User: The target is a GGDEF domain-containing protein from Aliarcobacter.

Target sequence: MDYFKKVNDNFGHQIGDEVLIESAQVLSKNIRNVDILGRWGGEEFLVICPETKIEDAIKVASHINAAIKLHKFTTYPNTVTISLGVATFSKHIKNVDDIILNADKALYQAKEEGRDKVIAFYE

Starting binder: RRLRRVHGGVLTRRQALRIIEHYARNNAGKMPVLDDDGNVEFVPDPDAPPDAARRRFDEIPVLILDQ

Backbone model:
């Protein structure tokens, strides 16, 4: 959040938009065929991992974290990192809003712990 | 009536929520597709294993990420 604001502040919204477009392309290339990518907010993305245990979803999250960090952006000259929160449905929790809230809590914790990392919400 | 797989594209927030809600109802053996208007539909997955509709899954992880 703060780092992407710095991209826009220092390089302008056109370069910021290009960073988001390239990030989506890197994400799309580094998730599985069955995984689903969406734009969640202005600078947030969401990935759905159907029929996947949380341990394997953490591996997906770690893979895309590394892929973004290693990607050489076309116009932006600096390294980009992402933070990820992971949550899942279980047989006891089927409310969409609660899963989104839990993933968002995990994302917030990843940012509080220094960014550039994956946190999973267990419960 | 053209339907395309969601793979390789970037969905809107509304489309993603529709998919999450569908999986919360435990509709195994189907895959999300988009029609020409951008609406999400669920169709049988021709690449699914023969027993996919009978398989139970307890988890559908969701990742939210920020740069």
């Amino acid at each position: 959040m703060d780092y992407f604001k710095k991209v826009n502040d220092n390089f302008g919204h056109q370069i910021g938009d290009e960073v988001l477009i390239e990030s989506a392309q890197v994400l799309s290339k580094n998730i599985r065929n069955v995984d689903i990518l969406g734009r969640w907010g202005g600078e947030e993305f969401l990935v759905i991992c159907p029929e996947t245990k949380i341990e394997d979803a953490i591996k997906v999250a770690s893979h895309i974290n590394a892929a973004i960090k290693l990607h050489k952006f076309t116009t932006y000259p600096n390294t980009v990192t992402i933070s990820l929160g992971v949550a899942t449905f279980s047989k006891h929790i089927k409310n969409v809003d609660d899963i989104i809230l839990n993933a968002d809590k995990a994302l917030y914790q990843a940012k509080e712990e220094g960014r550039d990392k994956v946190i999973a919400f267990y419960e | 009536r053209r339907l395309r797989r969601v793979h390789g594209g970037v969905l809107t927030r509304r489309q993603a929520l529709r998919i999450i809600e569908h999986y919360a109802r435990n509709n195994a053996g189907k895959m999300p597709v988009l029609d020409d208007d951008g609406n999400v539909e669920f169709v049988p997955d021709p690449d699914a294993p023969p027993d996919a509709a009978r398989r139970r899954f307890d988890e559908i992880p969701v990742l939210i990420l920020d740069q």

Model: All structures and outcomes here are computed predictions, not laboratory measurements.

User: What do p.Gly9Ser and p.Leu63Gln do to the binder?

Model: Predicted affinity falls, and the model cannot place the binder reliably. Loop residue Gly9 only grazed the target, but Leu63, on the binder's third strand, lay against target Val47, Ala61 and Val86. A polar glutamine probably suits that greasy pocket poorly, though neither change is tested alone.

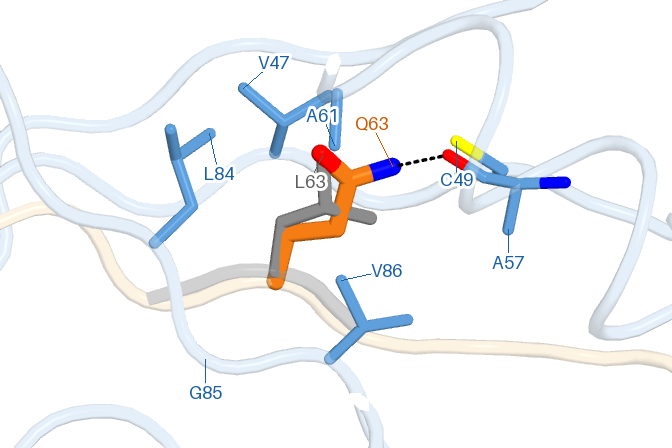
The p.Leu63Gln site near target Val47, Ala61 and Val86, with the old side chain gray, the new one orange and target residues blue. The close-ups each come from a single predicted structure, whose polar contacts are dashed; a bond that most other predictions lack is treated as absent in the text.

User: What about p.Leu65Ala with p.Asp66Ile, further along that strand?

Model: Predicted affinity holds level, so the parent sequence stays. The pose shifts: Ile66, replacing an aspartate that paired with target Lys111, takes over Leu65's place against target Leu27, Phe45, Ile82 and Leu84. Ala65 moves to target Ala103 and Leu107. Refilling the hydrophobic pocket may explain the tolerance.

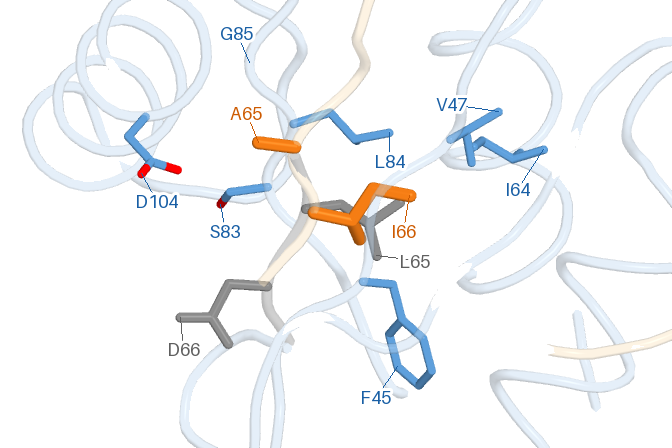
Changes p.Asp66Ile and p.Leu65Ala near target Phe45, Leu84 and Gly85.

User: And p.Ile20Leu with p.Gln67Leu?

Model: These are expected to help, and the design becomes the parent sequence. At the binder's C-terminus, Leu67 trades glutamine's hydrogen bond to target Ser23 for packing against Met1, Ser23 and Ile82, suggesting a site that welcomes nonpolar bulk. Leu20, in the binder's helix, keeps target Ile48 and Val96 and exchanges Leu46 and Phe89 for Ile100. Either change could be responsible.

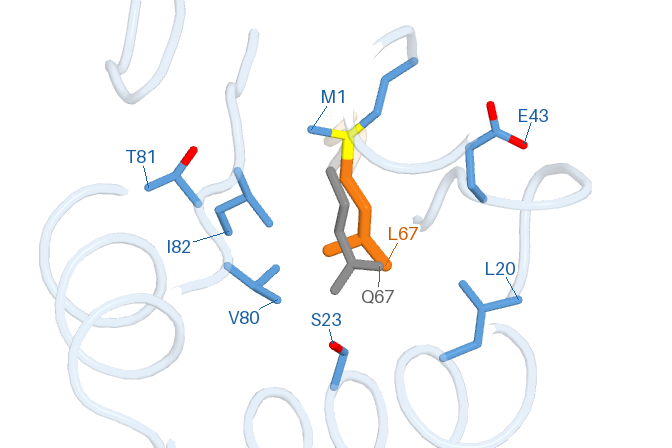
Change p.Gln67Leu near target Met1, Ser23 and Ile82.

User: How do p.Ala16Ile and p.Ile64Val fare?

Model: The model sees little difference, and neither is kept. In the helix, Ile16 settles against target Gly38, Trp40, Leu46 and Ile48, where alanine made little contact. On the strand, the shorter Val64 keeps its backbone bond to target Gly85 but swaps Ile100 for Leu46. Gains and losses may cancel.

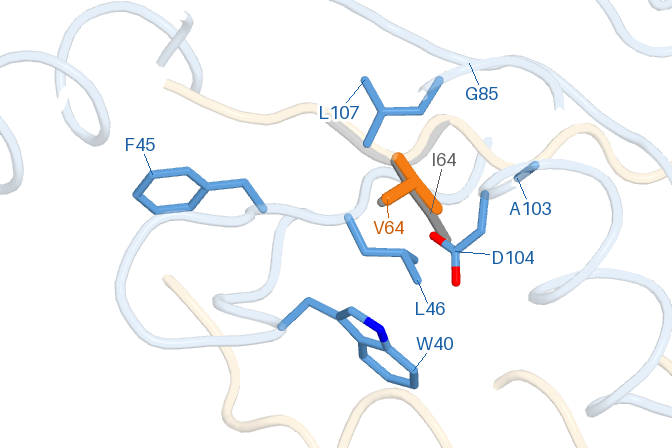
Change p.Ile64Val near target Leu46, Gly85 and Ala103.

User: What happens with p.Val10Lys, p.Glu21Trp and p.Leu65Phe?

Model: By the model, binding is less likely. In the N-terminal loop, Lys10 loses valine's packing along target Leu37 to Arg39, whose positive charge may repel it. Helix residue Trp21 touches target Val96, just as glutamate did. Phe65 stays in its pocket, exchanging target Ile82 for Val47.

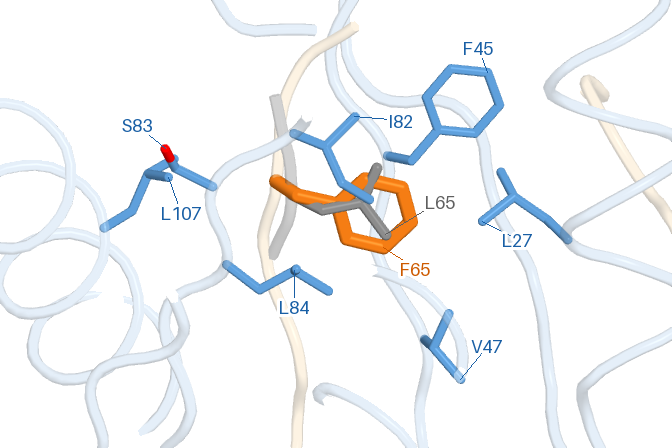
Change p.Leu65Phe near target Leu27, Phe45 and Leu84.

User: And p.Leu20Met, p.Pro61Arg and p.Leu65Tyr?

Model: They are expected to hurt. Met20 adds target Trp40 and Leu46, but Arg61, just before the strand, loses proline's snug fit and backbone bond with target Cys49. Tyr65 retains only its backbone bond to target Phe45. Both sites seem to disfavor large side chains with polar ends.

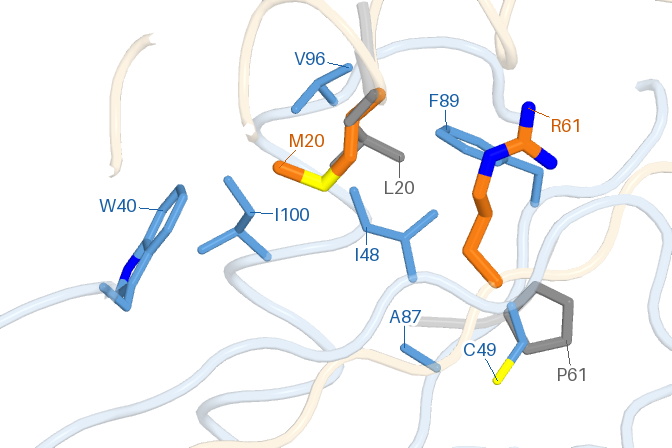
Changes p.Pro61Arg and p.Leu20Met near target Ile48, Cys49 and Val96.

User: What about p.Gly8Asn, p.Glu21Gln and p.Glu59Leu?

Model: Predicted affinity drops. Loop residue Asn8 loses glycine's backbone bond to target Ser28, while Gln21 still touches target Val96. In the loop before the strand, Leu59 trades a hydrogen bond to target Ile54 for backbone bonds to Glu51 and Thr52. Leucine may suit this charged patch poorly, but the contacts don't settle the cause.

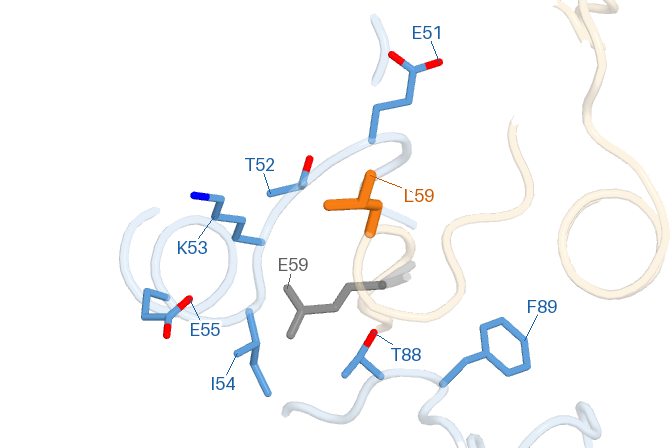
Change p.Glu59Leu near target Glu51, Lys53 and Ile54.

User: How about p.Ala16Arg, p.Leu17Ile and p.Pro32Ala?

Model: Predicted affinity falls sharply, and no dependable pose emerges. Helix residue Leu17 rested on target Trp40, while Pro32, on the first strand, only brushed target Ile36. Ala16 faced target Leu46 and Ile48, so a bulky, charged arginine there is a plausible culprit.

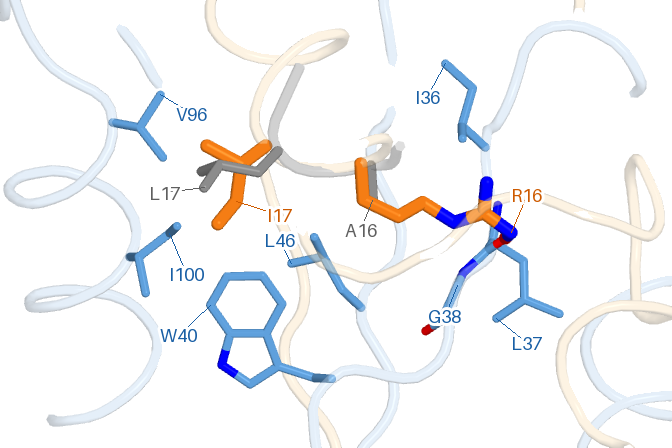
Changes p.Ala16Arg and p.Leu17Ile near target Gly38, Trp40 and Leu46.

User: What do p.Ala24Val, p.Pro61Phe and p.Leu67Phe do?

Model: Predicted affinity is essentially unchanged, so the parent sequence stands. Helix residue Val24 adds target Asn95, and Phe61 keeps the backbone bond to target Cys49 while spreading toward Ile54 and Val86. Phe67 extends to target Leu20, Phe45, Ile68 and Val80. Why the broader packing brings no gain is unclear.

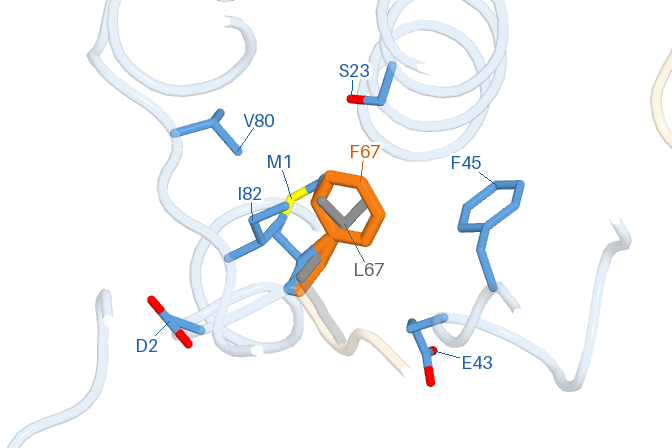
Change p.Leu67Phe near target Phe45, Val80 and Ile82.

User: And p.Leu11His with p.Leu63Met?

Model: This pair is expected to hurt. Loop residue His11 preserves leucine's contact with target Ile36 and backbone bonds to Leu37 and Arg39. Met63 keeps its pocket and adds target Ala57 and Val60. Binder Gly8 loses its bond to target Ser28, but the contacts offer no clear explanation.

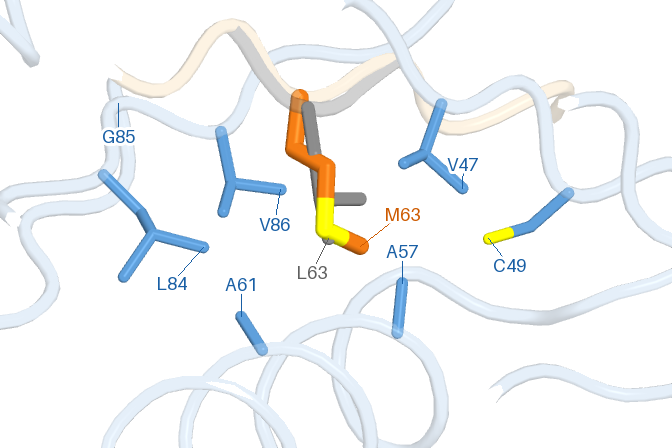
Change p.Leu63Met near target Val47, Ala57 and Val86.

User: What does p.Ala24Leu do alone?

Model: Predicted affinity rises, giving a new parent sequence. From the helix, alanine reached only target Phe89, whereas leucine also meets Asn95 and Val96. The longer nonpolar side chain probably covers this patch better. The gain comes even though binder Gly8 loses its bond to target Ser28.

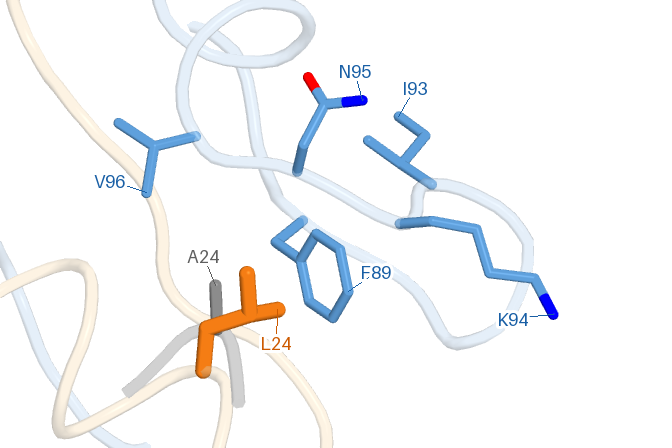
Change p.Ala24Leu near target Phe89, Asn95 and Val96.

User: And p.Asp58Ile alone?

Model: The model makes binding much less likely. Both the old and new loop residues merely skim target Phe89, so direct contacts don't explain it. Binder Arg55 loses its salt bridge to target Glu51, and binder Phe57 leaves target Pro50, suggesting that isoleucine reshapes the loop.

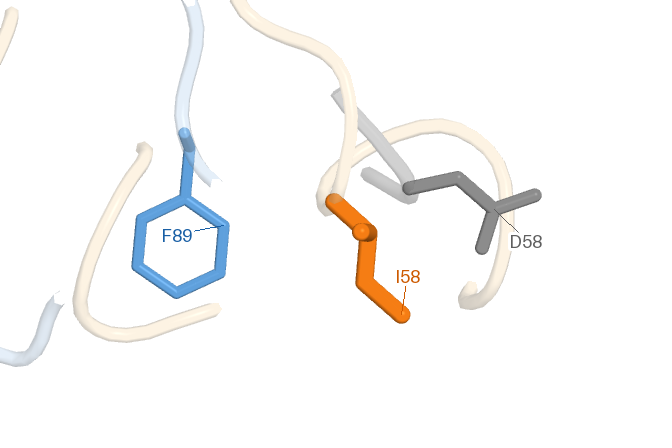
Change p.Asp58Ile near target Phe89.

User: What about p.Val62Leu with p.Leu63Trp?

Model: Predicted affinity declines. Both strand residues keep their backbone bonds. Leu62 adds target Ile48 and Ile100, and Trp63 reaches further, to target Leu27, Ile31 and Leu84. Yet binder Ile64 loses target Ile100, so the extra bulk may crowd the strand.

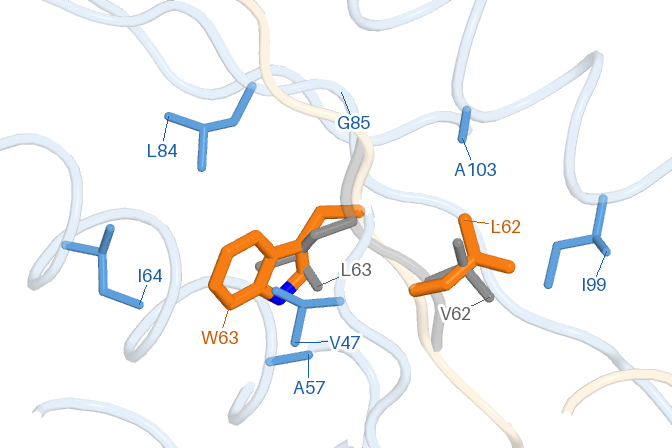
Changes p.Leu63Trp and p.Val62Leu near target Val47, Leu84 and Ile99.

User: How do p.Gly9Val, p.Asn39Glu, p.Phe57Tyr and p.Glu59Asp fare?

Model: Binding is more likely by the model, and all four enter the parent sequence. Val9 hardly meets the target, and position 39, on the second strand, has no lasting contact before or after. Tyr57 keeps target Glu51 but leaves Pro50. The shorter Asp59 gives up its bond to target Ile54, gains a backbone bond to Thr52 and lies against Lys53, whose charge complements it. That may help, though no change is isolated.

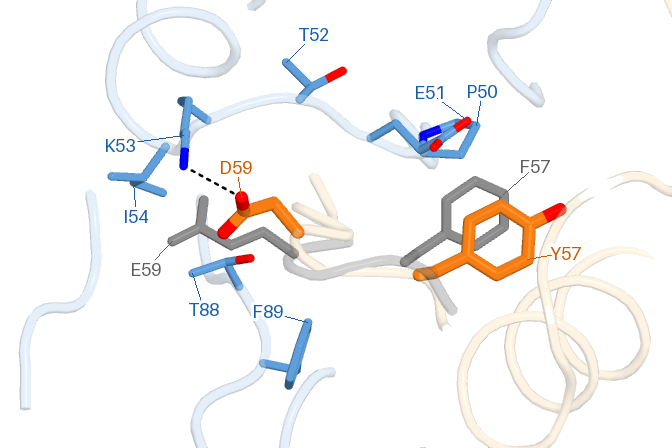
Changes p.Glu59Asp and p.Phe57Tyr near target Glu51, Thr52 and Lys53.

User: And p.Tyr57Phe, p.Asp59Glu and p.Ile60Thr?

Model: These are expected to hurt badly. Phe57 lets go of target Glu51, Glu59 loses the packing against target Thr52 and Lys53, and binder Arg55 loses its salt bridge. Thr60 keeps isoleucine's contacts with target Thr88 and Phe89 but offers less nonpolar surface. The two reversions and the threonine may together unsettle the loop.

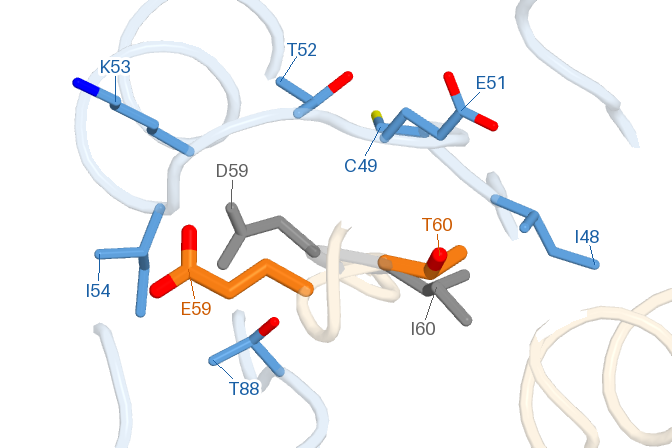
Changes p.Asp59Glu and p.Ile60Thr near target Thr52, Lys53 and Thr88.

User: What about p.Asp58Thr, p.Ile64Leu and p.Leu67Phe?

Model: Predicted affinity rises, and this becomes the parent sequence. Thr58 stays peripheral. Leu64 leaves target Ile100 but spreads across Trp40, Leu46, Asp104 and Leu107. Phe67 again reaches target Leu20, Ile68 and Val80. Fuller hydrophobic packing is a plausible reason, but Phe67 also appeared in a neutral design and cannot take sole credit.

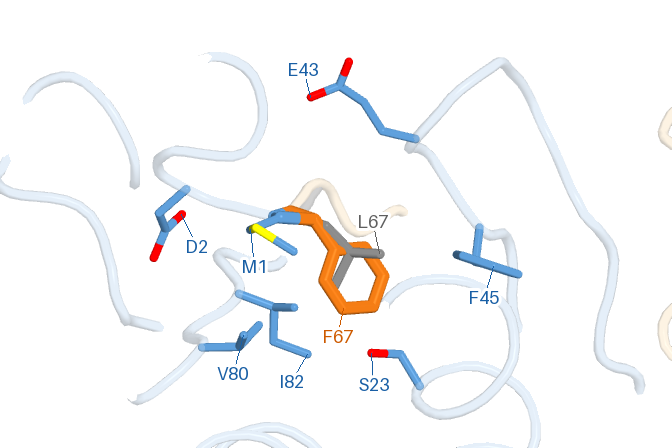
Change p.Leu67Phe near target Ser23, Phe45 and Ile82.

User: And p.Val62Ile, p.Leu65Arg and p.Phe67Arg?

Model: Predicted affinity plunges. Ile62 loses valine's backbone bond to target Ala87. Arg65 abandons the leucine's pocket, only skirting target Glu43 and Glu44, and Arg67 loses the phenylalanine's hold altogether. Charges in these hydrophobic sites probably dislodge the end of the strand.

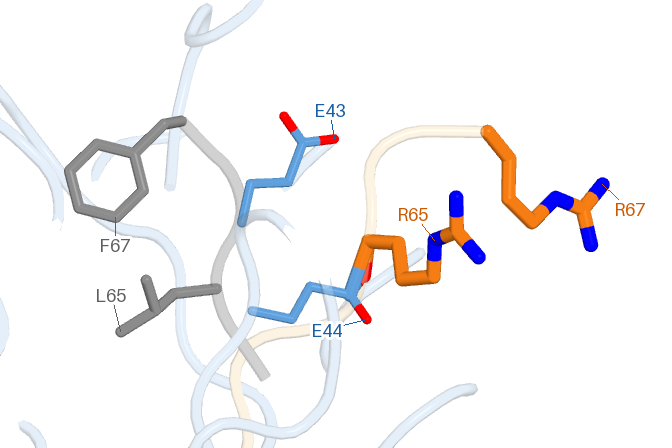
Changes p.Phe67Arg and p.Leu65Arg near target Glu43 and Glu44, with the old binder overlaid on the new pose.

User: What do p.His7Gln, p.Val10Ile, p.Asp59Glu and p.Ile60Phe do?

Model: Predicted affinity stays about level, and none is kept. Gln7 shifts its hydrogen bond from target Asn33 to Val34, and Ile10 moves from target Arg39 and Phe45 to Ala24. Glu59 loses the salt bridge to target Lys53, while Phe60 trades a bond to target Thr88 for contact with Ile99. These loop exchanges may offset one another.

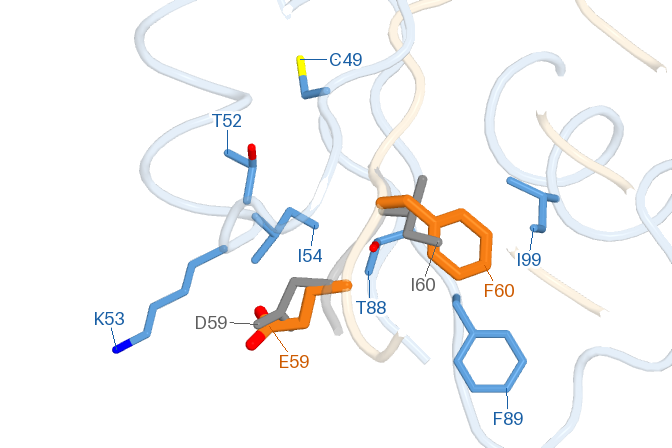
Changes p.Asp59Glu and p.Ile60Phe near target Lys53, Phe89 and Ile99.

User: Which design is best overall?

Model: It is the parent sequence formed by adding p.Asp58Thr, p.Ile64Leu and p.Leu67Phe. It also carries p.Gly9Val, p.Ile20Leu, p.Ala24Leu, p.Asn39Glu, p.Phe57Tyr and p.Glu59Asp. Its predicted affinity is far above the starting binder's, and its interface is modelled with confidence.

Final binder: RRLRRVHGVVLTRRQALRILEHYLRNNAGKMPVLDDDGEVEFVPDPDAPPDAARRRYTDIPVLLLDF

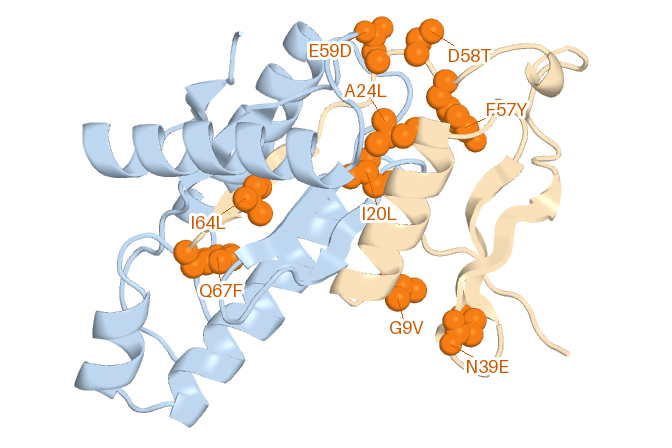
The final complex, with the target pale blue, the binder pale orange and side chains differing from the start as orange spheres.

User: What does this target want from a binder?

Model: The predictions favor a strand that makes backbone bonds with target Phe45 and Val47 on one side and Gly85 and Ala87 on the other. Its hydrophobic side chains carry the interface: valine at binder position 62 and leucines at 63 to 65, flanked by Pro61 and by leucine or phenylalanine at 67.

On the helix, they favor nonpolar residues at 16 and 20 and leucine at 24, against target Phe89, the only gain traced to a single change. In the loops, the best design has backbone bonds from Leu11 to target Leu37 and Arg39, aspartate at 59 beside target Lys53, and a hydrophobic residue at 60.

They disfavor isoleucine at 58 and, judging from combined changes, arginine at 16, 61, 65 or 67, glutamine at 63, and aromatic rings at 63 or 65. Matching each pocket's size and polarity appears to matter more than adding contacts.